Mutating a nanobody against a Rhizobium DUF982 protein

The starting design is a nanobody that lies across a largely helical face of its target, the DUF982 domain-containing protein from Rhizobium sp. BK313.

Target sequence: MTNETIKSKMISKYLGKLGIVLDSTDLAVCQRAFDAILLKWNIARDNEDAEQTAATIIALYQQGIHDEDKLVTLASPHPQRK

Starting design: QVQLVESGGGLVQPGGSLRLSCAASGFTLGDRIMSWVRQAPGEGFEWVSSIIPDGEIVDGDSAKGRFTTSRDDAKNTLYLQMSNLQPEDTGVYYCATLSVLRYQPPQQSWGQGTQVTVSS

The predicted pose of the binder on its target:
Amino acid sequence: MTNETIKSKMISKYLGKLGIVLDSTDLAVCQRAFDAILLKWNIARDNEDAEQTAATIIALYQQGIHDEDKLVTLASPHPQRK
Amino acid sequence: QVQLVESGGGLVQPGGSLRLSCAASGFTLGDRIMSWVRQAPGEGFEWVSSIIPDGEIVDGDSAKGRFTTSRDDAKNTLYLQMSNLQPEDTGVYYCATLSVLRYQPPQQSWGQGTQVTVSS
């Protein structure tokens, strides 16, 4: 895997598209949540679902949700409302 | 278009209770991630709780054991029932929405906030 391929799997790729800057600590929390969700839900990187997941995590982080496991819970695919 | 209006704040003594409401218009509240977020004077935002479309509630540390989030889909209204309030719960309480539609950037909207003051 090349360095460019590794970079394309990082959540920071999606920060550029959104015009958002996070410090290294904030980025690490978001990256761990992102990787956990993609693994758990079998979401391919470079997929629109991965892009949506990344953007959702970042938005939740900006709302003050900084706990990795809470980000995973909230940004995961949700069942339809009952 | 999208509007969130918080209400129910006020002055309360330590140990007291309040019920906050967030009336949503311009969208269906139950289709989005809805959150309560608070801000004490001179501090950053502190997440309180969220509810996802299926009805699952995720609480922050400040809400555990004391605050209950609920949603009334018929009234398109989000609630925060607060009990055993303490001075450190003082702040402006906001509701916020997050829309996550495929092929679109996530969109956030915030209400104006409602003041909660816990003081002797």

Numbering is sequential along each chain rather than by an antibody scheme, and residues belong to the nanobody unless labeled as the target's. CDR3 follows the target helix from D49 to Q63, with R102 forming a salt bridge at one end and Q108, joined by S35 of CDR1, forming hydrogen bonds at the other. Framework W47 covers target G64, I65 and K70, while CDR2 rests against target L74 and H78. All structures and binding effects here are computed, and none has been tested by experiment. Each step mutates the working design, the best so far.

The first step changes G to S at position 30 in CDR1 and L to M at position 101 in CDR3. G30 grazes target R81, and the L101 backbone hydrogen bonds to target Q52. The predicted affinity equals that of the starting design, which is retained. Both contacts persist, and a backbone bond plausibly tolerates such a similar side chain.

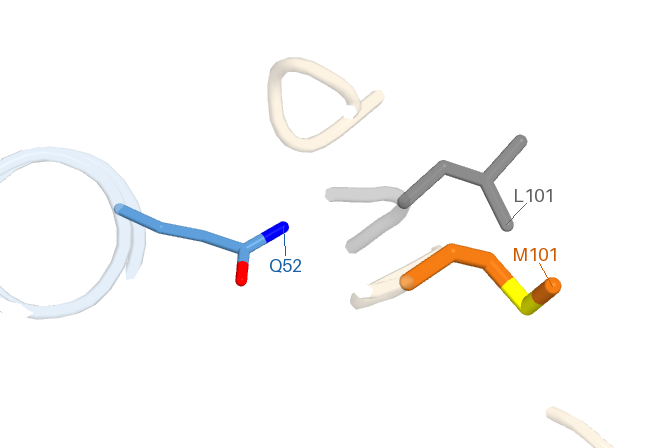
L to M at position 101 beside target Q52, with the old side chain gray, the new one orange and the target blue. Here and below, any dashes link polar atoms that lie close in one sampled model; some don't hold up in repeat predictions, and the text doesn't count them.

Next come E to L at position 56 in CDR2 and Y to G at position 103 in CDR3. E56 brushes target T73, and Y103 leans on target E48. The variant roughly ties on predicted affinity and is set aside. L56 stays peripheral, while a backbone hydrogen bond from G103 to target E48 may offset the missing ring.

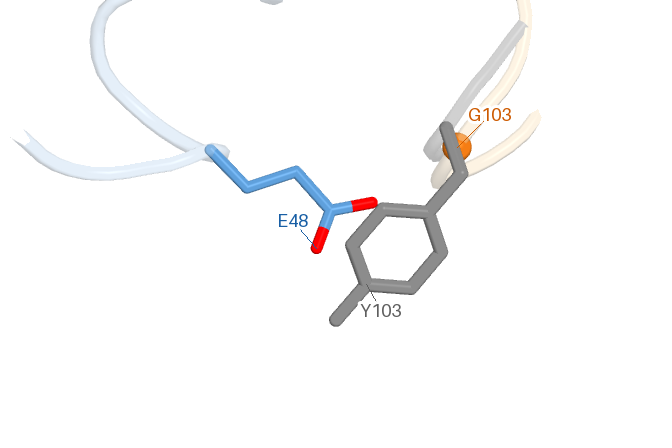
Y to G at position 103, with target E48.

The third step changes L to R at position 101 and R to F at position 102, which bond to target Q52 and D49 respectively. This variant is predicted to bind less strongly than the working design. Both bonds disappear, as does the one from Q108 to target Q62. Phenylalanine cannot pair with an acidic side chain, which probably contributes.

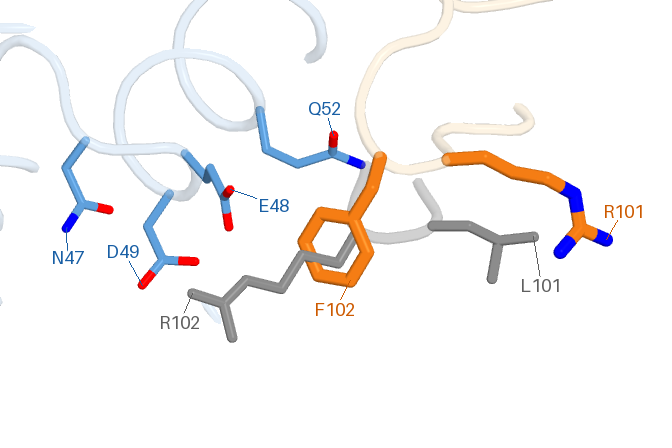
L to R at position 101 and R to F at position 102, with target D49 and Q52.

In CDR2, I to Y at position 52 and P to Q at position 53 replace residues that lie against target H78. The predicted affinity trails that of the working design. The variant cannot be placed reliably on the target, so crowding by tyrosine or a loop loosened without proline remains conjecture.

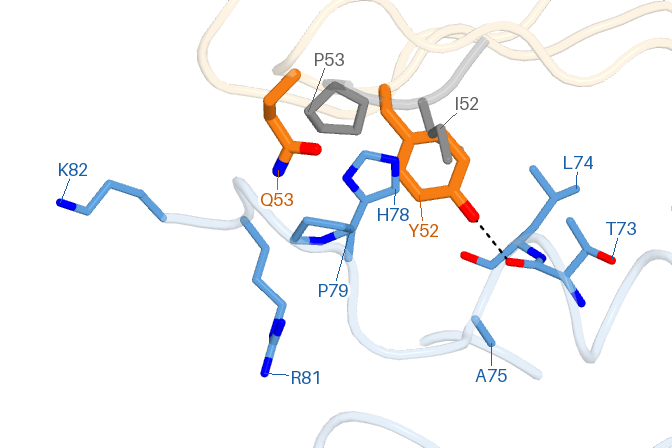
I to Y at position 52 and P to Q at position 53, with target L74, H78 and R81.

The fifth step makes G to D at position 30 and Q to N at position 104 in CDR3, where the old residues skim target R81 and Q52. Modeled affinity is about level, so the working design stands. D30 finds no lasting partner, N104 still skims target Q52, and Q108 loses its bond to target Q62. These contacts seem to matter little.

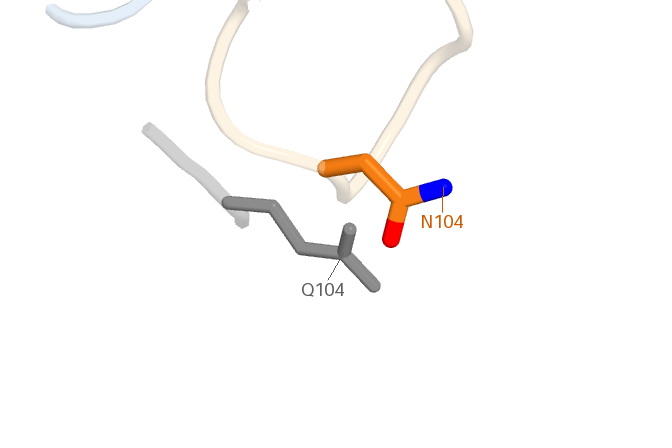
Q to N at position 104, with no target residue close enough to draw.

Within CDR3, L to I at position 98 accompanies P to A at position 106. L98 sits against target A59 and L60, and P106 against target A55. The variant is expected to bind more strongly and becomes the working design. The new residues keep the same partners, while I52 gains target L74 and Y103 leaves target E48. Isoleucine's branching or the removal of proline may let the loop settle better, but their effects cannot be separated.

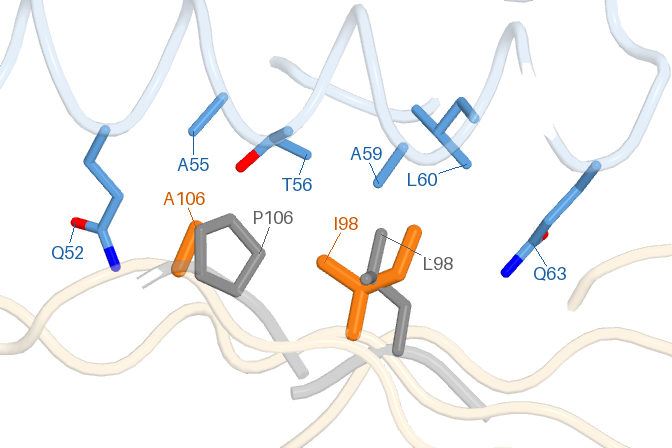
L to I at position 98 and P to A at position 106, with target A55, A59 and L60.

The seventh step changes L to T at position 101 and Y to D at position 103, neither of which now holds a steady contact. The computed affinity about equals that of the working design, which stays. T101 brushes target Q52, and D103 lies near the like charges of target E48 and E51. Solvent may soften that repulsion.

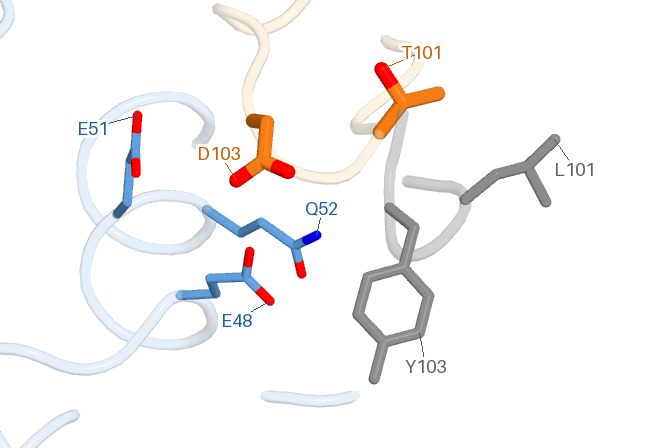
L to T at position 101 and Y to D at position 103, with target E48, E51 and Q52 and the old binder overlaid on the new pose.

Next are D to E at position 54 in CDR2 and V to I at position 100 in CDR3. D54 touches target P79, and V100 only just reaches target Q52. The variant wins on predicted affinity, and both mutations carry forward. E54 meets target H78 and forms a salt bridge with target R81, which I100 and P53 also contact, although I52 leaves target H78. Each new side chain is one carbon larger, and the added reach probably helps engage the arginine.

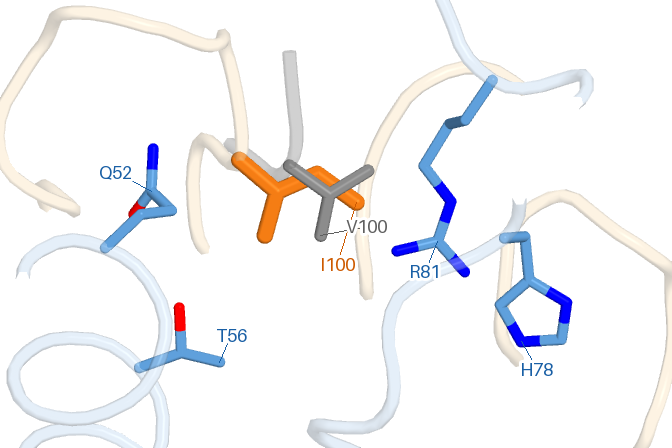
V to I at position 100, with target Q52, T56, H78 and R81.

The ninth step makes S to N at position 99 and A to T at position 106. S99 grazes target Q52, and A106 rests on target A55. Binding is predicted to be stronger, making this the working design. N99 has no stable contact, T106 stays on target A55, and I98 loses a contact with target Q63. The backbones of R102 and target K82 now share a hydrogen bond, suggesting an indirect benefit through loop shape.

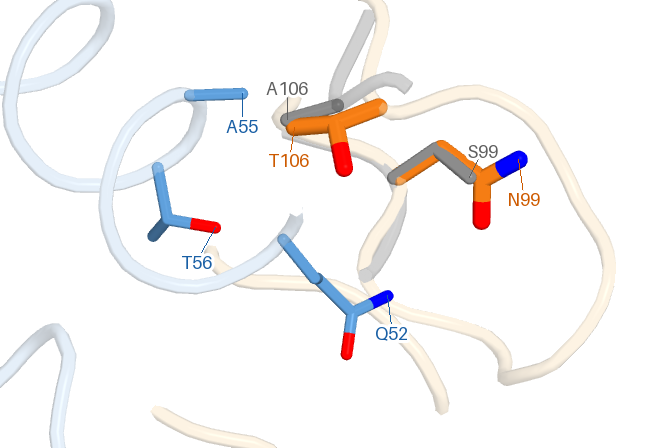
S to N at position 99 and A to T at position 106, with target Q52, A55 and T56.

Then come E to D at position 54 and Q to T at position 108. E54 engages target H78 and R81, while Q108 touches target A59 and hydrogen bonds to target Q63. The predicted affinity falls below that of the working design. D54 loses its hold, P53 leaves target R81, and T108 merely brushes target A59. Both replacements appear too short, and contacts gained elsewhere do not compensate.

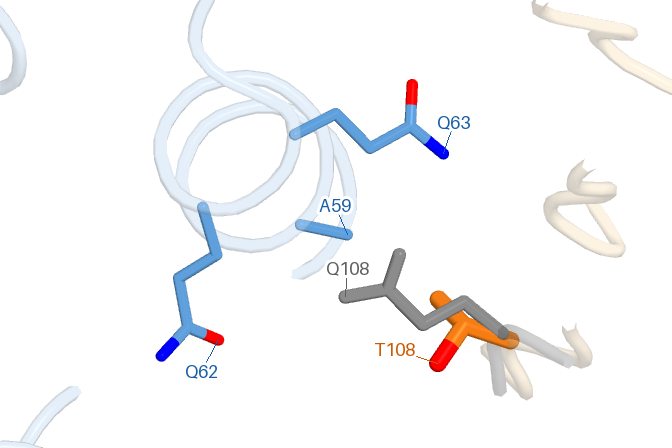
Q to T at position 108, with target A59, Q62 and Q63.

The eleventh step changes I to L at both positions 52 and 98. I52 contacts target L74, and I98 contacts target A59 and L60. The variant loses on modeled affinity. The leucines keep these partners, and L98 adds target T56, but the backbone bond from R102 to target K82 is gone. Side chain shape may matter here beyond hydrophobicity.

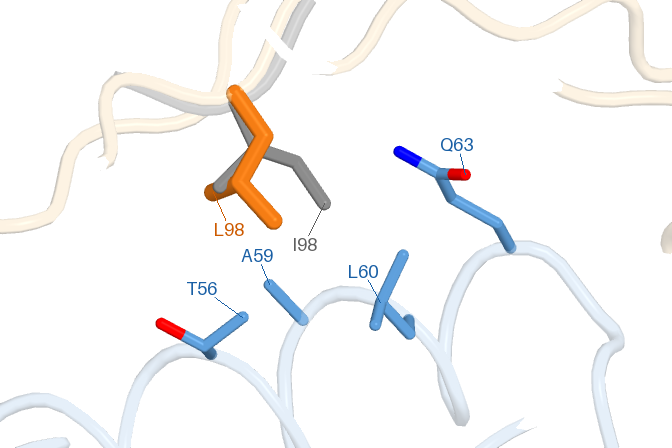
I to L at position 98, with target T56, A59 and L60.

Next, I to K at position 52 and T to P at position 106 alter the residues on target L74 and A55. The variant is predicted to bind far less strongly. Both contacts survive, and K52 hydrogen bonds to the backbone of target T73, yet E54 and I100 release target R81 and L101 loses its bond to target Q52. Lysine may repel that arginine, or proline may constrain CDR3 unfavorably.

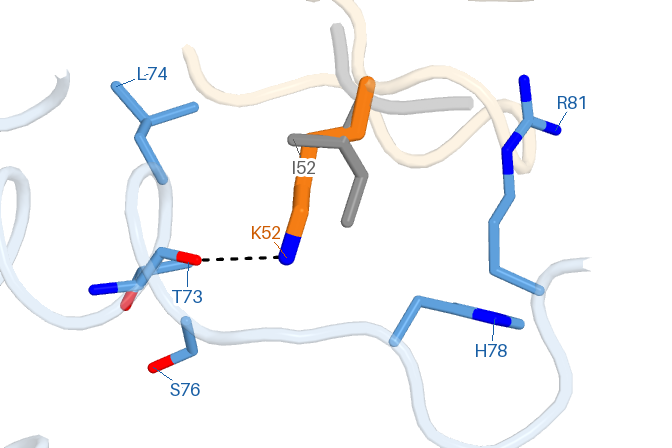
I to K at position 52, with target T73, L74, H78 and R81.

The thirteenth step makes I to K at position 33 in CDR1 and P to N at position 53. I33 lightly touches target T56, L60 and L74, and P53 lies against target R81. The predicted affinity trails far behind the working design's. No dependable binding geometry emerges, though a charge beside leucines and a less rigid CDR2 are both plausible costs.

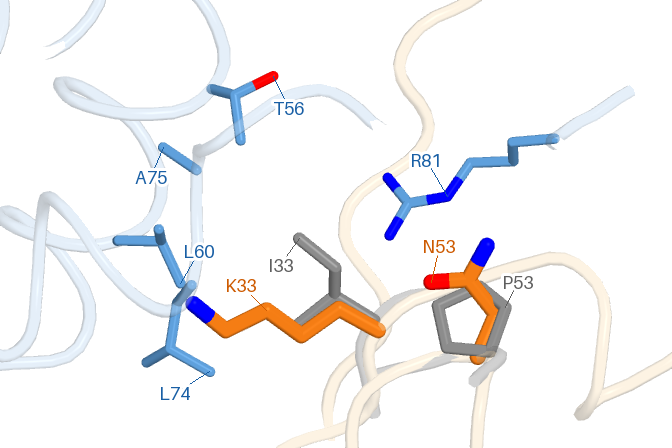
I to K at position 33 and P to N at position 53, overlaid on the earlier pose with target L60, L74 and R81.

Back in CDR3, I to F at position 98 joins I to L at position 100. I98 covers target A59 and L60, while I100 contacts target R81 and bonds through its backbone to target Q52. The variant loses on computed affinity. F98 adds target T56, but L100 trades target R81 for packing against target Q52 and A55. L101 and R102 lose their bonds to target Q52 and D49, suggesting that the new shapes displace the loop.

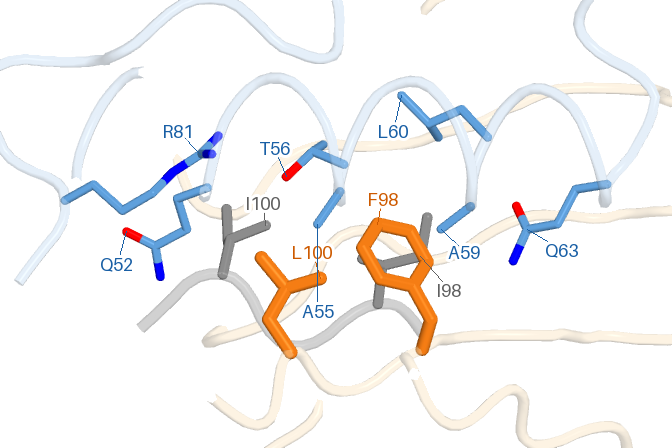
I to F at position 98 and I to L at position 100, with target Q52, A55, A59, L60 and R81.

The fifteenth step changes S to I at position 35 and S to P at position 50 in CDR2. S35 hydrogen bonds to target Q63, and S50 sits against target L74. Binding is expected to be far weaker, and the modeled placement is too uncertain to give contacts. Isoleucine lacks serine's hydroxyl, and proline may distort the strand beneath CDR2.

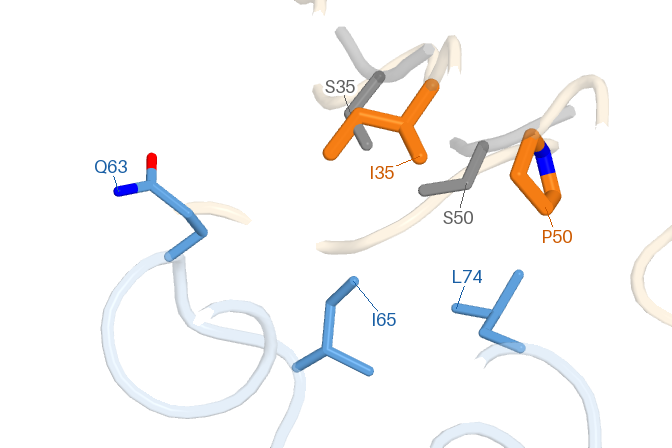
S to I at position 35 and S to P at position 50, with target Q63, I65 and L74.

The sixteenth step makes L to F at position 101 and R to L at position 102. Both old residues touch target K82; L101 also bonds to target Q52, and R102 to target D49 and the K82 backbone. The predicted affinity falls far short of the working design's. F101 keeps only its backbone bond, and L102 only its packing against target K82. Losing the salt bridge is a likely cause, as in the third step, though position 101 changes both times.

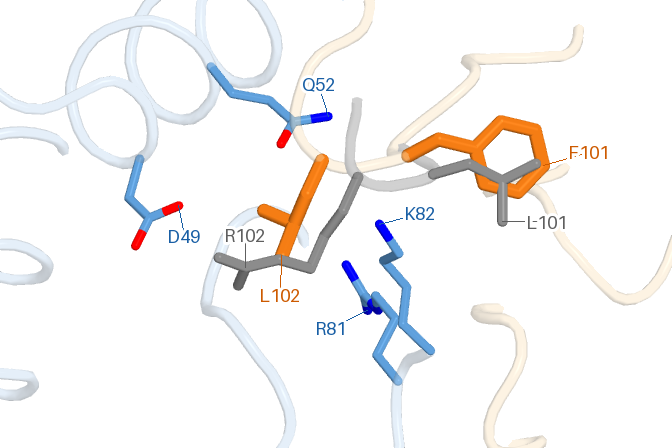
L to F at position 101 and R to L at position 102, with target D49, Q52 and K82.

The best design is the one from the ninth step, with a confidently modeled interface and far stronger predicted binding than the start. It carries E54, I98, N99, I100 and T106.

Final design: QVQLVESGGGLVQPGGSLRLSCAASGFTLGDRIMSWVRQAPGEGFEWVSSIIPEGEIVDGDSAKGRFTTSRDDAKNTLYLQMSNLQPEDTGVYYCATINILRYQPTQQSWGQGTQVTVSS

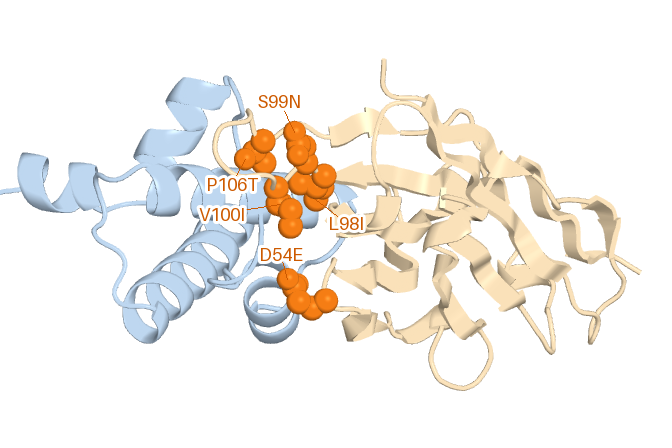
The final complex, with the target pale blue, the binder pale orange and the changed side chains as orange spheres.

The predictions favor a binder that covers the target's nonpolar patches with fitted side chains: isoleucine at 98 on target A59 and L60, isoleucine at 52 on target L74, and a small residue such as threonine at 106 on target A55. W47, V58 and W110 also line the interface but are never varied. Polar S35 and Q108 supply hydrogen bonds to target Q63. Long charged side chains suit the edges, with R102 reaching target D49 and K82, and E54 holding target R81 alongside P53 and I100. Positions 30, 56, 103 and 104 appear tolerant.

Because the mutations come in pairs, individual preferences remain inferences. Within that limit, the predictions argue against lysine at 33 or 52, leucine or phenylalanine at 98, proline at 50 or 106, shorter side chains at 54 or 108, and replacing S35, P53 or R102.